Fitting a minibinder to a DUF3343 protein

How does a small protein cover an oily surface while satisfying the polar groups around it? That is the problem posed by this DUF3343 domain-containing protein from Eubacteriales. Its site combines hydrophobic side chains on a helix and a strand with backbone hydrogen-bonding groups and nearby positive charges. Every structure and binding outcome here is a computer prediction, not a measurement.

The target: MNLEKTKCNTNTYIATFFSHFGAIRFKKIYEKEFLEMIIMPVPRDLSSSCGTCVKFKKEYLCCDNLKHNDEIEQIVQLIDKKYKTIYKAENI

The starting binder, 81 residues long: GGYLEDAVIEGEPHDYDVENPEKWNEARVLLRFDAKKRKISYYFQYYNMPNAEEIKRRAIERFLERVKRRFGVDNPEIEEV

This is the structural model for those sequences.
């Protein structure tokens, strides 16, 4: 087993949602896969349809599997207090 | 069929330090009613809010009144998620 895979090579992401309960379902679905998940207010600098988001950590996030979740509005990566969009739903 | 959602968020406005939520002052009650299941689900989270339990109780009471008004349901099941 390689302990370095569980160490501190994680990136920080924020997912926003079209509804408050989309955030709760996201946390439940991914709580065993993503680290340090927290439901929180959407930060001031981030546009969102509702005011609830989920911050989480993952070593490498592949958004292809997340596209099946139609409740996700966008996913951004937090880099040095700035947000880089890595996924955005095309809904509406 | 149908749904009703609501959010009660109380606290002081401030620039959130997304890295340190334990320093926030906020209570958050997210509520959803599912008419098919006749069920209310709610999520409750707070940081440094001494009246957080009262905020939760009032949020649920007001949401029950809205559910009764809109769907005619008096005694839905209530679950914390």
């Amino acid at each position: 087993m390689n302990l370095e895979k569980t160490k501190c090579n994680t990136n920080t992401y924020i997912a926003t949602f079209f509804s408050h309960f989309g955030a709760i379902r996201f946390k439940k679905i991914y709580e065993k896969e993503f680290l340090e998940m927290i439901i929180m207010p959407v930060p001031r600098d981030l546009s969102s349809s509702c005011g609830t988001c989920v911050k989480f950590k993952k070593e490498y996030l592949c958004c292809d599997n997340l596209k099946h979740n139609d409740e996700i509005e966008q996913i951004v990566q937090l880099i040095d207090k700035k947000y880089k969009t890595i996924y955005k739903a095309e809904n509406i | 069929g149908g749904y009703l959602e609501d959010a009660v968020i109380e606290g002081e406005p401030h620039d959130y330090d997304v890295e340190n939520p334990e320093k926030w002052n906020e209570a958050r009650v997210l509520l959803r009613f599912d008419a098919k299941k006749r069920k209310i689900s709610y999520y409750f989270q707070y940081y440094n809010m001494p009246n957080a339990e009262e905020i939760k109780r009032r949020a649920i009471e007001r949401f029950l009144e809205r559910v009764k008004r809109r769907f005619g349901v008096d005694n839905p099941e209530i679950e914390e998620v």

Each candidate mutates the running best, initially this starting binder, and is compared with it.

1. Should I expect Y43T to boost binding? No, expect a predicted decline. The binder's Tyr43, on its third strand, rests against the target's Ile24 and Ile39, bridging helix and strand. Threonine is probably too short to span them, and the candidate cannot be placed confidently on the target.

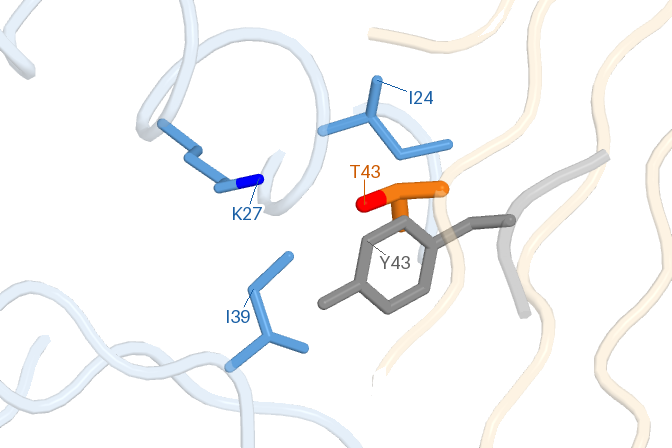
Y43T near the target's Ile24, Lys27 and Ile39, with the old side chain gray, the new one orange and target residues blue. Here and below, any dashes link polar atoms that lie close in one sampled model; the discussion ignores those that don't recur across predictions.

2. How would R28K/Y43I change the interaction with the target? It would weaken it sharply, the prediction says. Arg28, on the binder's second strand, lies against the target's Pro41 and hydrogen-bonds to its Thr52. Lysine keeps the charge but has less reach, while isoleucine removes the ring at 43. No reliable binding arrangement emerges, and either mutation could be responsible.

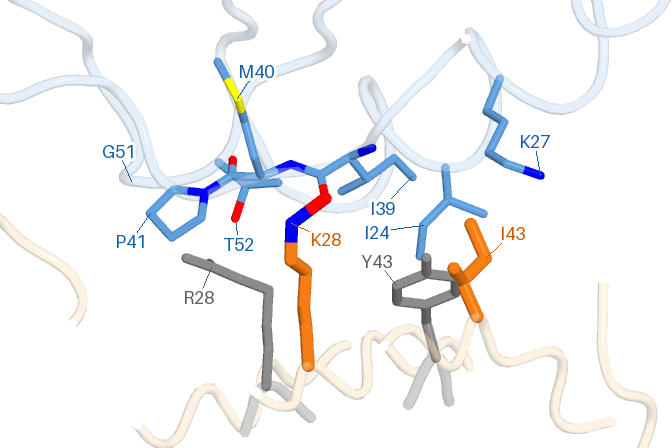
R28K/Y43I among the target's Ile24, Ile39, Pro41 and Thr52.

3. Would H14Y/Y42F leave the binder holding the target any differently from the running best? Yes, more strongly in the model. The binder's loop residue His14 has no consistent partner, whereas Tyr14 leans on the target's Arg44, a favorable neighbor for an aromatic ring. Position 42 only grazes the target's Phe21 either way. The binder's Tyr16 also gains a hydrogen bond to the target's Pro41 backbone. Credit cannot be divided, and both mutations carry forward.

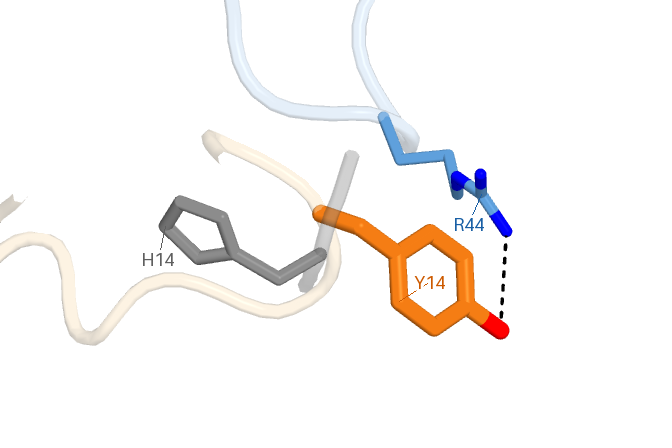
H14Y beside the target's Arg44.

4. Should I expect R28L/L30F to boost binding? No, a decline is predicted. Leu28 touches the target's Ile39 and Pro41 but cannot hydrogen-bond to its Thr52. Along the same binder strand, Phe30 keeps leucine's contacts with the target's His20, Phe21 and Ile24 and reaches Thr52 too. The added hydrophobic contact may not repay the lost hydrogen bond.

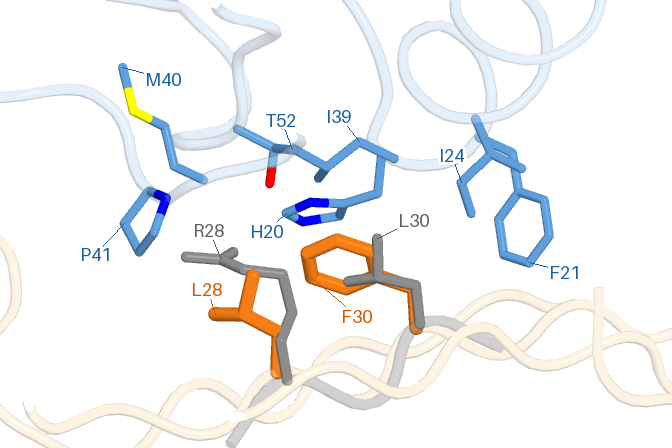
R28L/L30F facing the target's His20, Phe21, Ile24, Pro41 and Thr52.

5. How would R32E/F42V change the interaction? It would be expected to strengthen it. Arg32, on the binder's second strand, puts a positive charge near the target's Arg25. Glu32 turns that repulsion into a salt bridge and still lies against the target's Phe21. Position 42 remains marginal, so the charge reversal is the likelier cause, though it is not isolated. Both mutations join the running best.

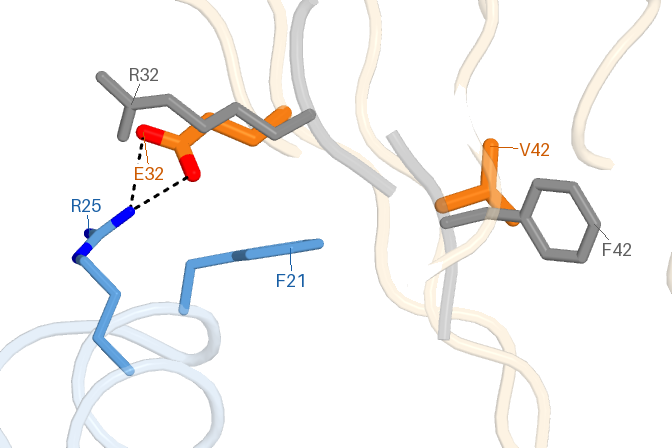
R32E/F42V near the target's Phe21 and Arg25.

6. Would E5Y/R28I make the binder bind any differently? Yes, more weakly by prediction. On the binder's first strand, position 5 shifts from the target's His20 to its Phe21. Ile28 sits against the target's Met40 and Pro41 but, like leucine, gives up the Thr52 hydrogen bond, a plausible shared cost.

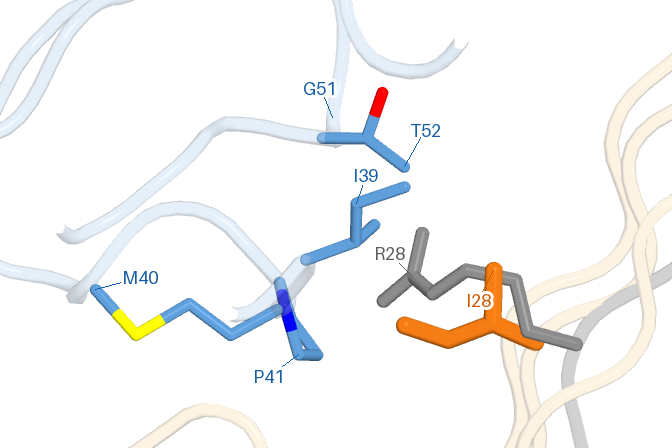
R28I beside the target's Met40, Pro41 and Thr52.

7. Should I expect E19G/L30Y to boost binding? No, expect a computed decline. Loop position 19 only brushes the target's Lys55 before and after. Tyr30 extends leucine's contacts to the target's Ile39 and Thr52, but the binder's Val18 loses its backbone hydrogen bond to Lys55, and its Trp24 leaves the target's Met40. The larger ring may shift the fit, or glycine may loosen the loop.

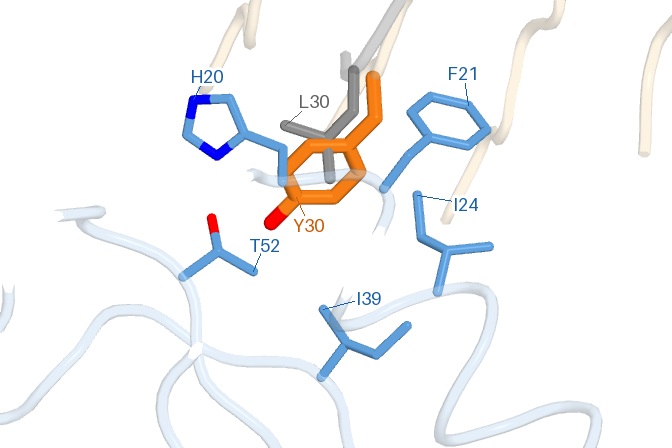
L30Y among the target's His20, Phe21, Ile24, Ile39 and Thr52.

8. How would L30Q/V81E change the interaction? It would greatly weaken it in the model. Gln30 hydrogen-bonds to the target's His20 backbone and still meets its Phe21 and Ile24. The binder's last residue stays against Phe21, now as glutamate. Both mutations put polar groups on an oily patch, where shedding water probably costs more than the new bond returns.

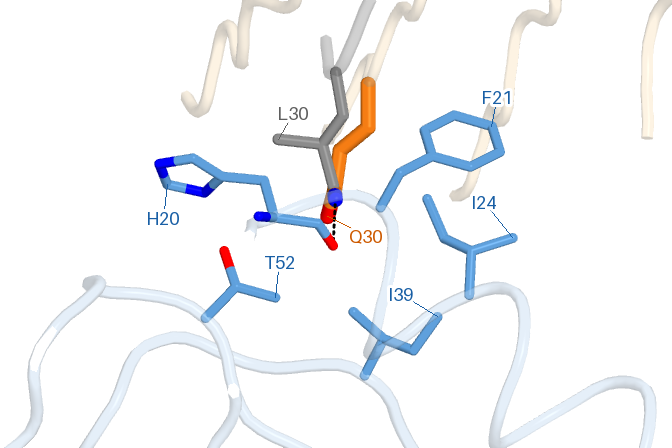
L30Q against the target's His20, Phe21 and Ile24.

9. Would V42P/Y43F leave binding any different from the running best? Yes, predicted binding is far weaker. Phe43 preserves tyrosine's contacts with the target's Ile24 and Ile39. Pro42, however, loses valine's faint touch on the target's Phe21, and the binder's Ser41 also leaves that ring. Proline lacks a backbone NH and may distort the third strand.

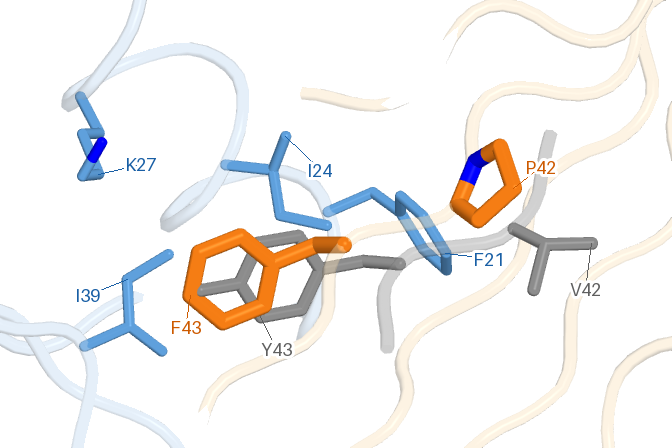
V42P/Y43F near the target's Phe21, Ile24 and Ile39.

10. Should I expect Q45E to boost binding? No, the model points to a decline. Gln45, on the binder's third strand, hydrogen-bonds to the target's Ile39 backbone, while Glu45 has no lasting contact. The shapes are similar, but glutamate lacks the amide NH2, suggesting that this spot needs a hydrogen-bond donor.

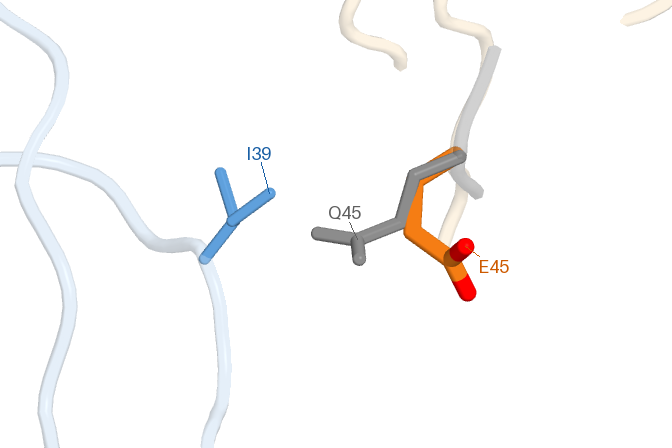
Q45E beside the target's Ile39.

11. How would V18P/Y43R change the interaction? It would be predicted to weaken it severely. In the binder's loop, Val18 touches the target's Met40 and makes a backbone hydrogen bond to its Lys55, which proline could disrupt. Arg43 brings charge to the spot between the target's Ile24 and Ile39. The model finds no trustworthy placement, so these explanations remain tentative.

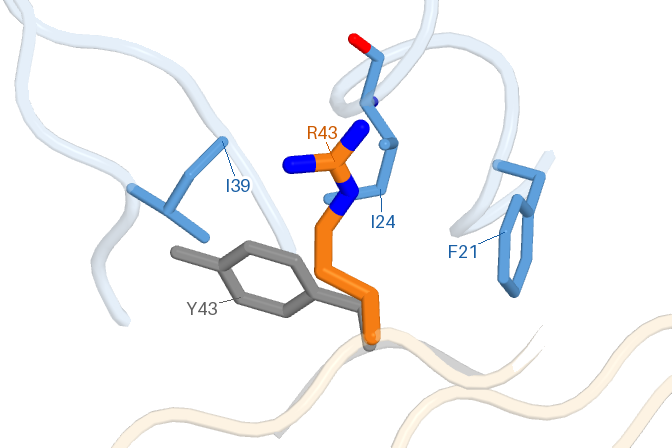
Y43R, laid onto the earlier design's pose, near the target's Phe21, Ile24 and Ile39.

12. Would E19R/E26H make the binder bind any differently? Yes, more weakly, as computed. Glu19 skims the target's Lys55, whereas Arg19 approaches the like charge of its Lys81. On the binder's second strand, His26 loses glutamate's contact with the target's Pro41. Repulsion and lost packing could both contribute.

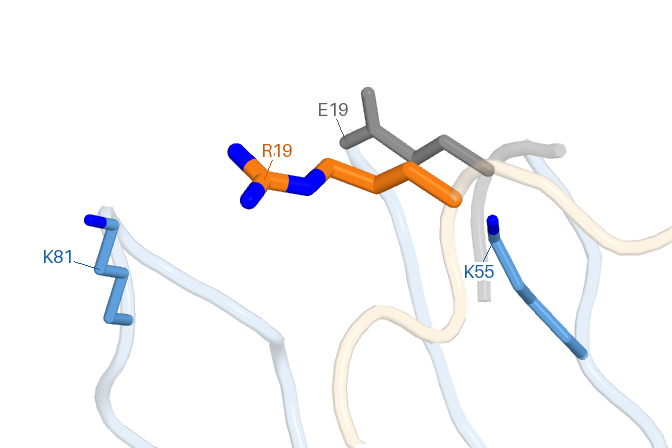
E19R near the target's Lys55 and Lys81.

13. Should I expect L31Q/Y43F to boost binding? No, expect no predicted change. Position 31, on the second strand, scarcely meets the target's Phe21 in either form, and Phe43 still covers its Ile24 and Ile39. Tyrosine's hydroxyl appears dispensable, pointing to proline as the trouble in candidate 9. The running best stays as it is.

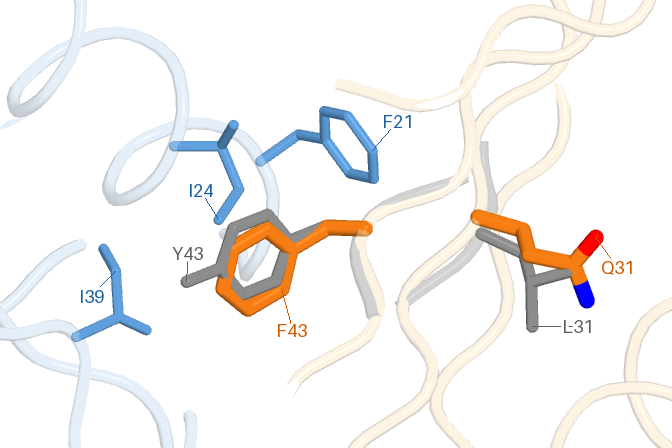
L31Q/Y43F near the target's Phe21, Ile24 and Ile39.

14. How would E26F change the interaction? It would strengthen it, according to the model. Both side chains touch the target's Pro41, but an aromatic face probably suits proline's ring better than a carboxylate does. Elsewhere, the binder's Glu5 gains a hydrogen bond to the target's Phe21 backbone and its Glu19 reaches the target's Leu78, while its Leu30 slips off the target's Ile24. Phe26 carries forward.

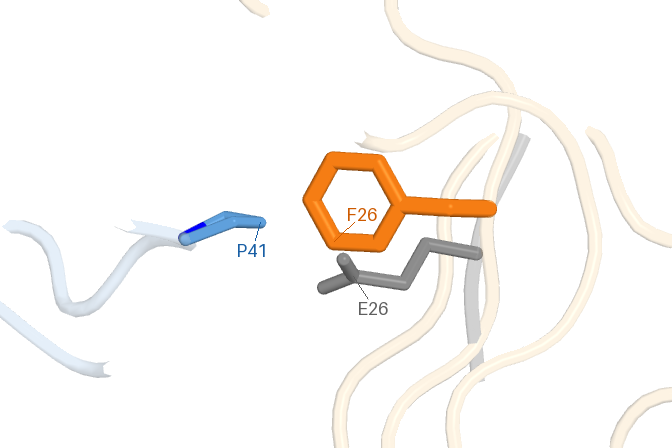
E26F against the target's Pro41.

15. Would R28N leave binding any different from the running best? No, essentially no different in the prediction. Asn28 gives up arginine's packing and its hydrogen bond to the target's Met40 backbone, but keeps the bond to its Thr52. The binder's Tyr14 and Asp15 also engage the target's Arg44, perhaps compensating. Hydrogen bonding seems to matter more than charge at 28. Arg28 stays.

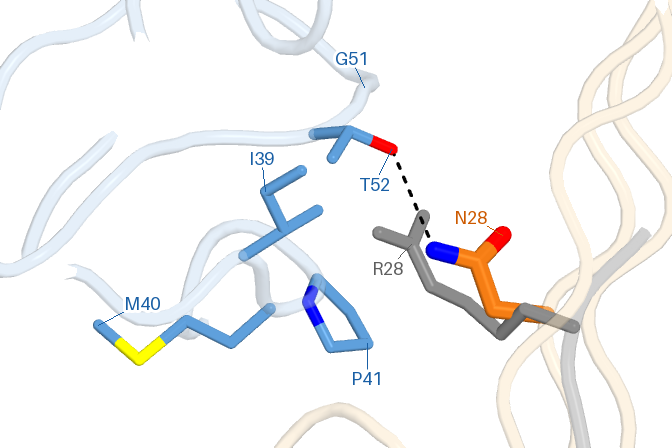
R28N near the target's Met40, Pro41 and Thr52.

16. Should I expect E5R/L31H to boost binding? No, the modelled result is about the same. Glu5 hydrogen-bonds to the target's backbone at His20 and Phe21, while Arg5 makes no stable contact. His31 remains as peripheral as leucine. The contacts do not explain why losing those bonds costs so little, and neither mutation is kept.

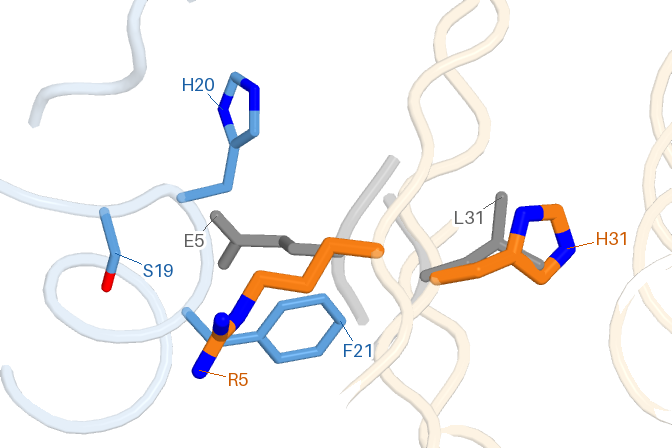
E5R/L31H near the target's Ser19, His20 and Phe21.

17. How would E32R/Q45E change the interaction? It would be expected to weaken it. Arg32 trades the salt bridge to the target's Arg25 for repulsion, and Glu45 loses the bond to its Ile39 backbone. Q45E already hurts alone, so the charge reversal's share is uncertain.

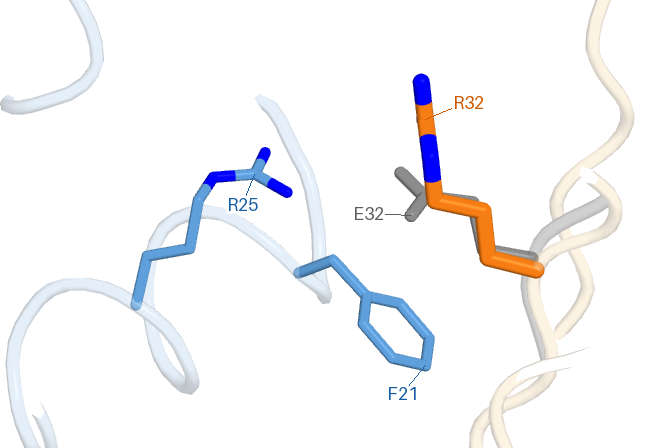
E32R beside the target's Phe21 and Arg25.

18. Would E5Y/L31M make the binder bind any differently? No, predicted binding is essentially unchanged. Tyr5 drops glutamate's bonds to the target's His20 and Phe21 backbone, and Met31 only grazes Phe21. Both positions again look tolerant, and the running best stands.

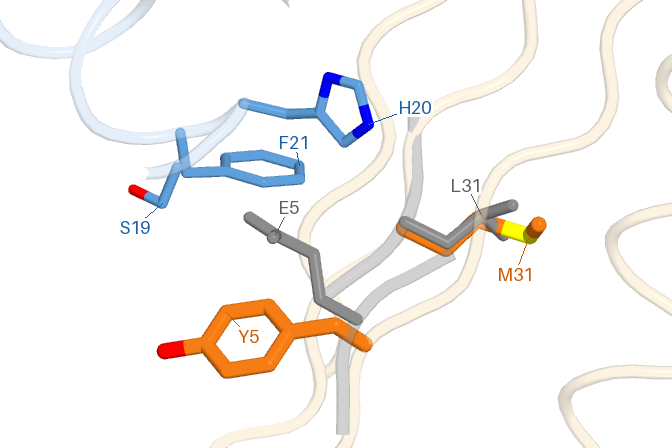
E5Y/L31M near the target's Ser19, His20 and Phe21.

The overall best is candidate 14, carrying H14Y/E26F/R32E/F42V relative to the start. Its interface is modelled with confidence, and its predicted binding is far better than the starting binder's.

Its sequence: GGYLEDAVIEGEPYDYDVENPEKWNFARVLLEFDAKKRKISVYFQYYNMPNAEEIKRRAIERFLERVKRRFGVDNPEIEEV

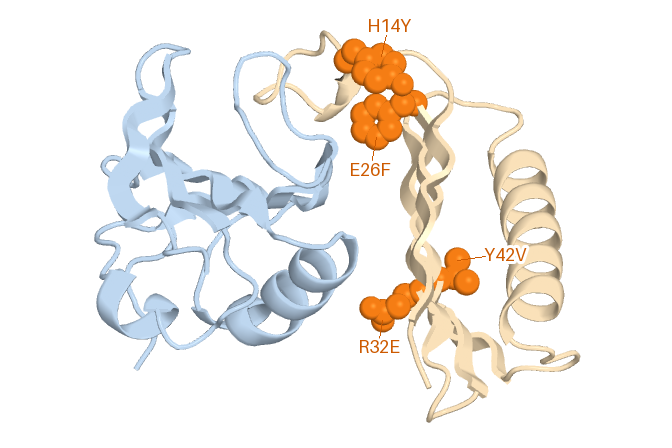
The final complex, with the target pale blue, the binder pale orange and side chains that differ from the start as orange spheres.

So what does this target want? The predictions favor hydrophobic cover on both its helix and its strand. In the binder, that means an aromatic ring at 43 between the target's Ile24 and Ile39, phenylalanine at 26 over its Pro41, and leucine at 30 against its His20 and Phe21. The binder's Tyr16, Val18 and Trp24 extend that cover along the target's strand.

The favored polar partners are glutamine at 45 for the target's Ile39 backbone, arginine or asparagine at 28 for its Thr52, and glutamate at 32 opposite its Arg25. Binder positions 5 and 31 are forgiving. Tyr14 arrives with an improvement but has no steady contact in the final model, so its role is uncertain.

The predictions argue against threonine at 43 and glutamate at 45. With less certainty, since these come in paired mutations, they also disfavor isoleucine or arginine at 43, purely hydrophobic residues at 28, bulky or polar ones at 30, proline at 18 or 42, and positive charges facing the target's own.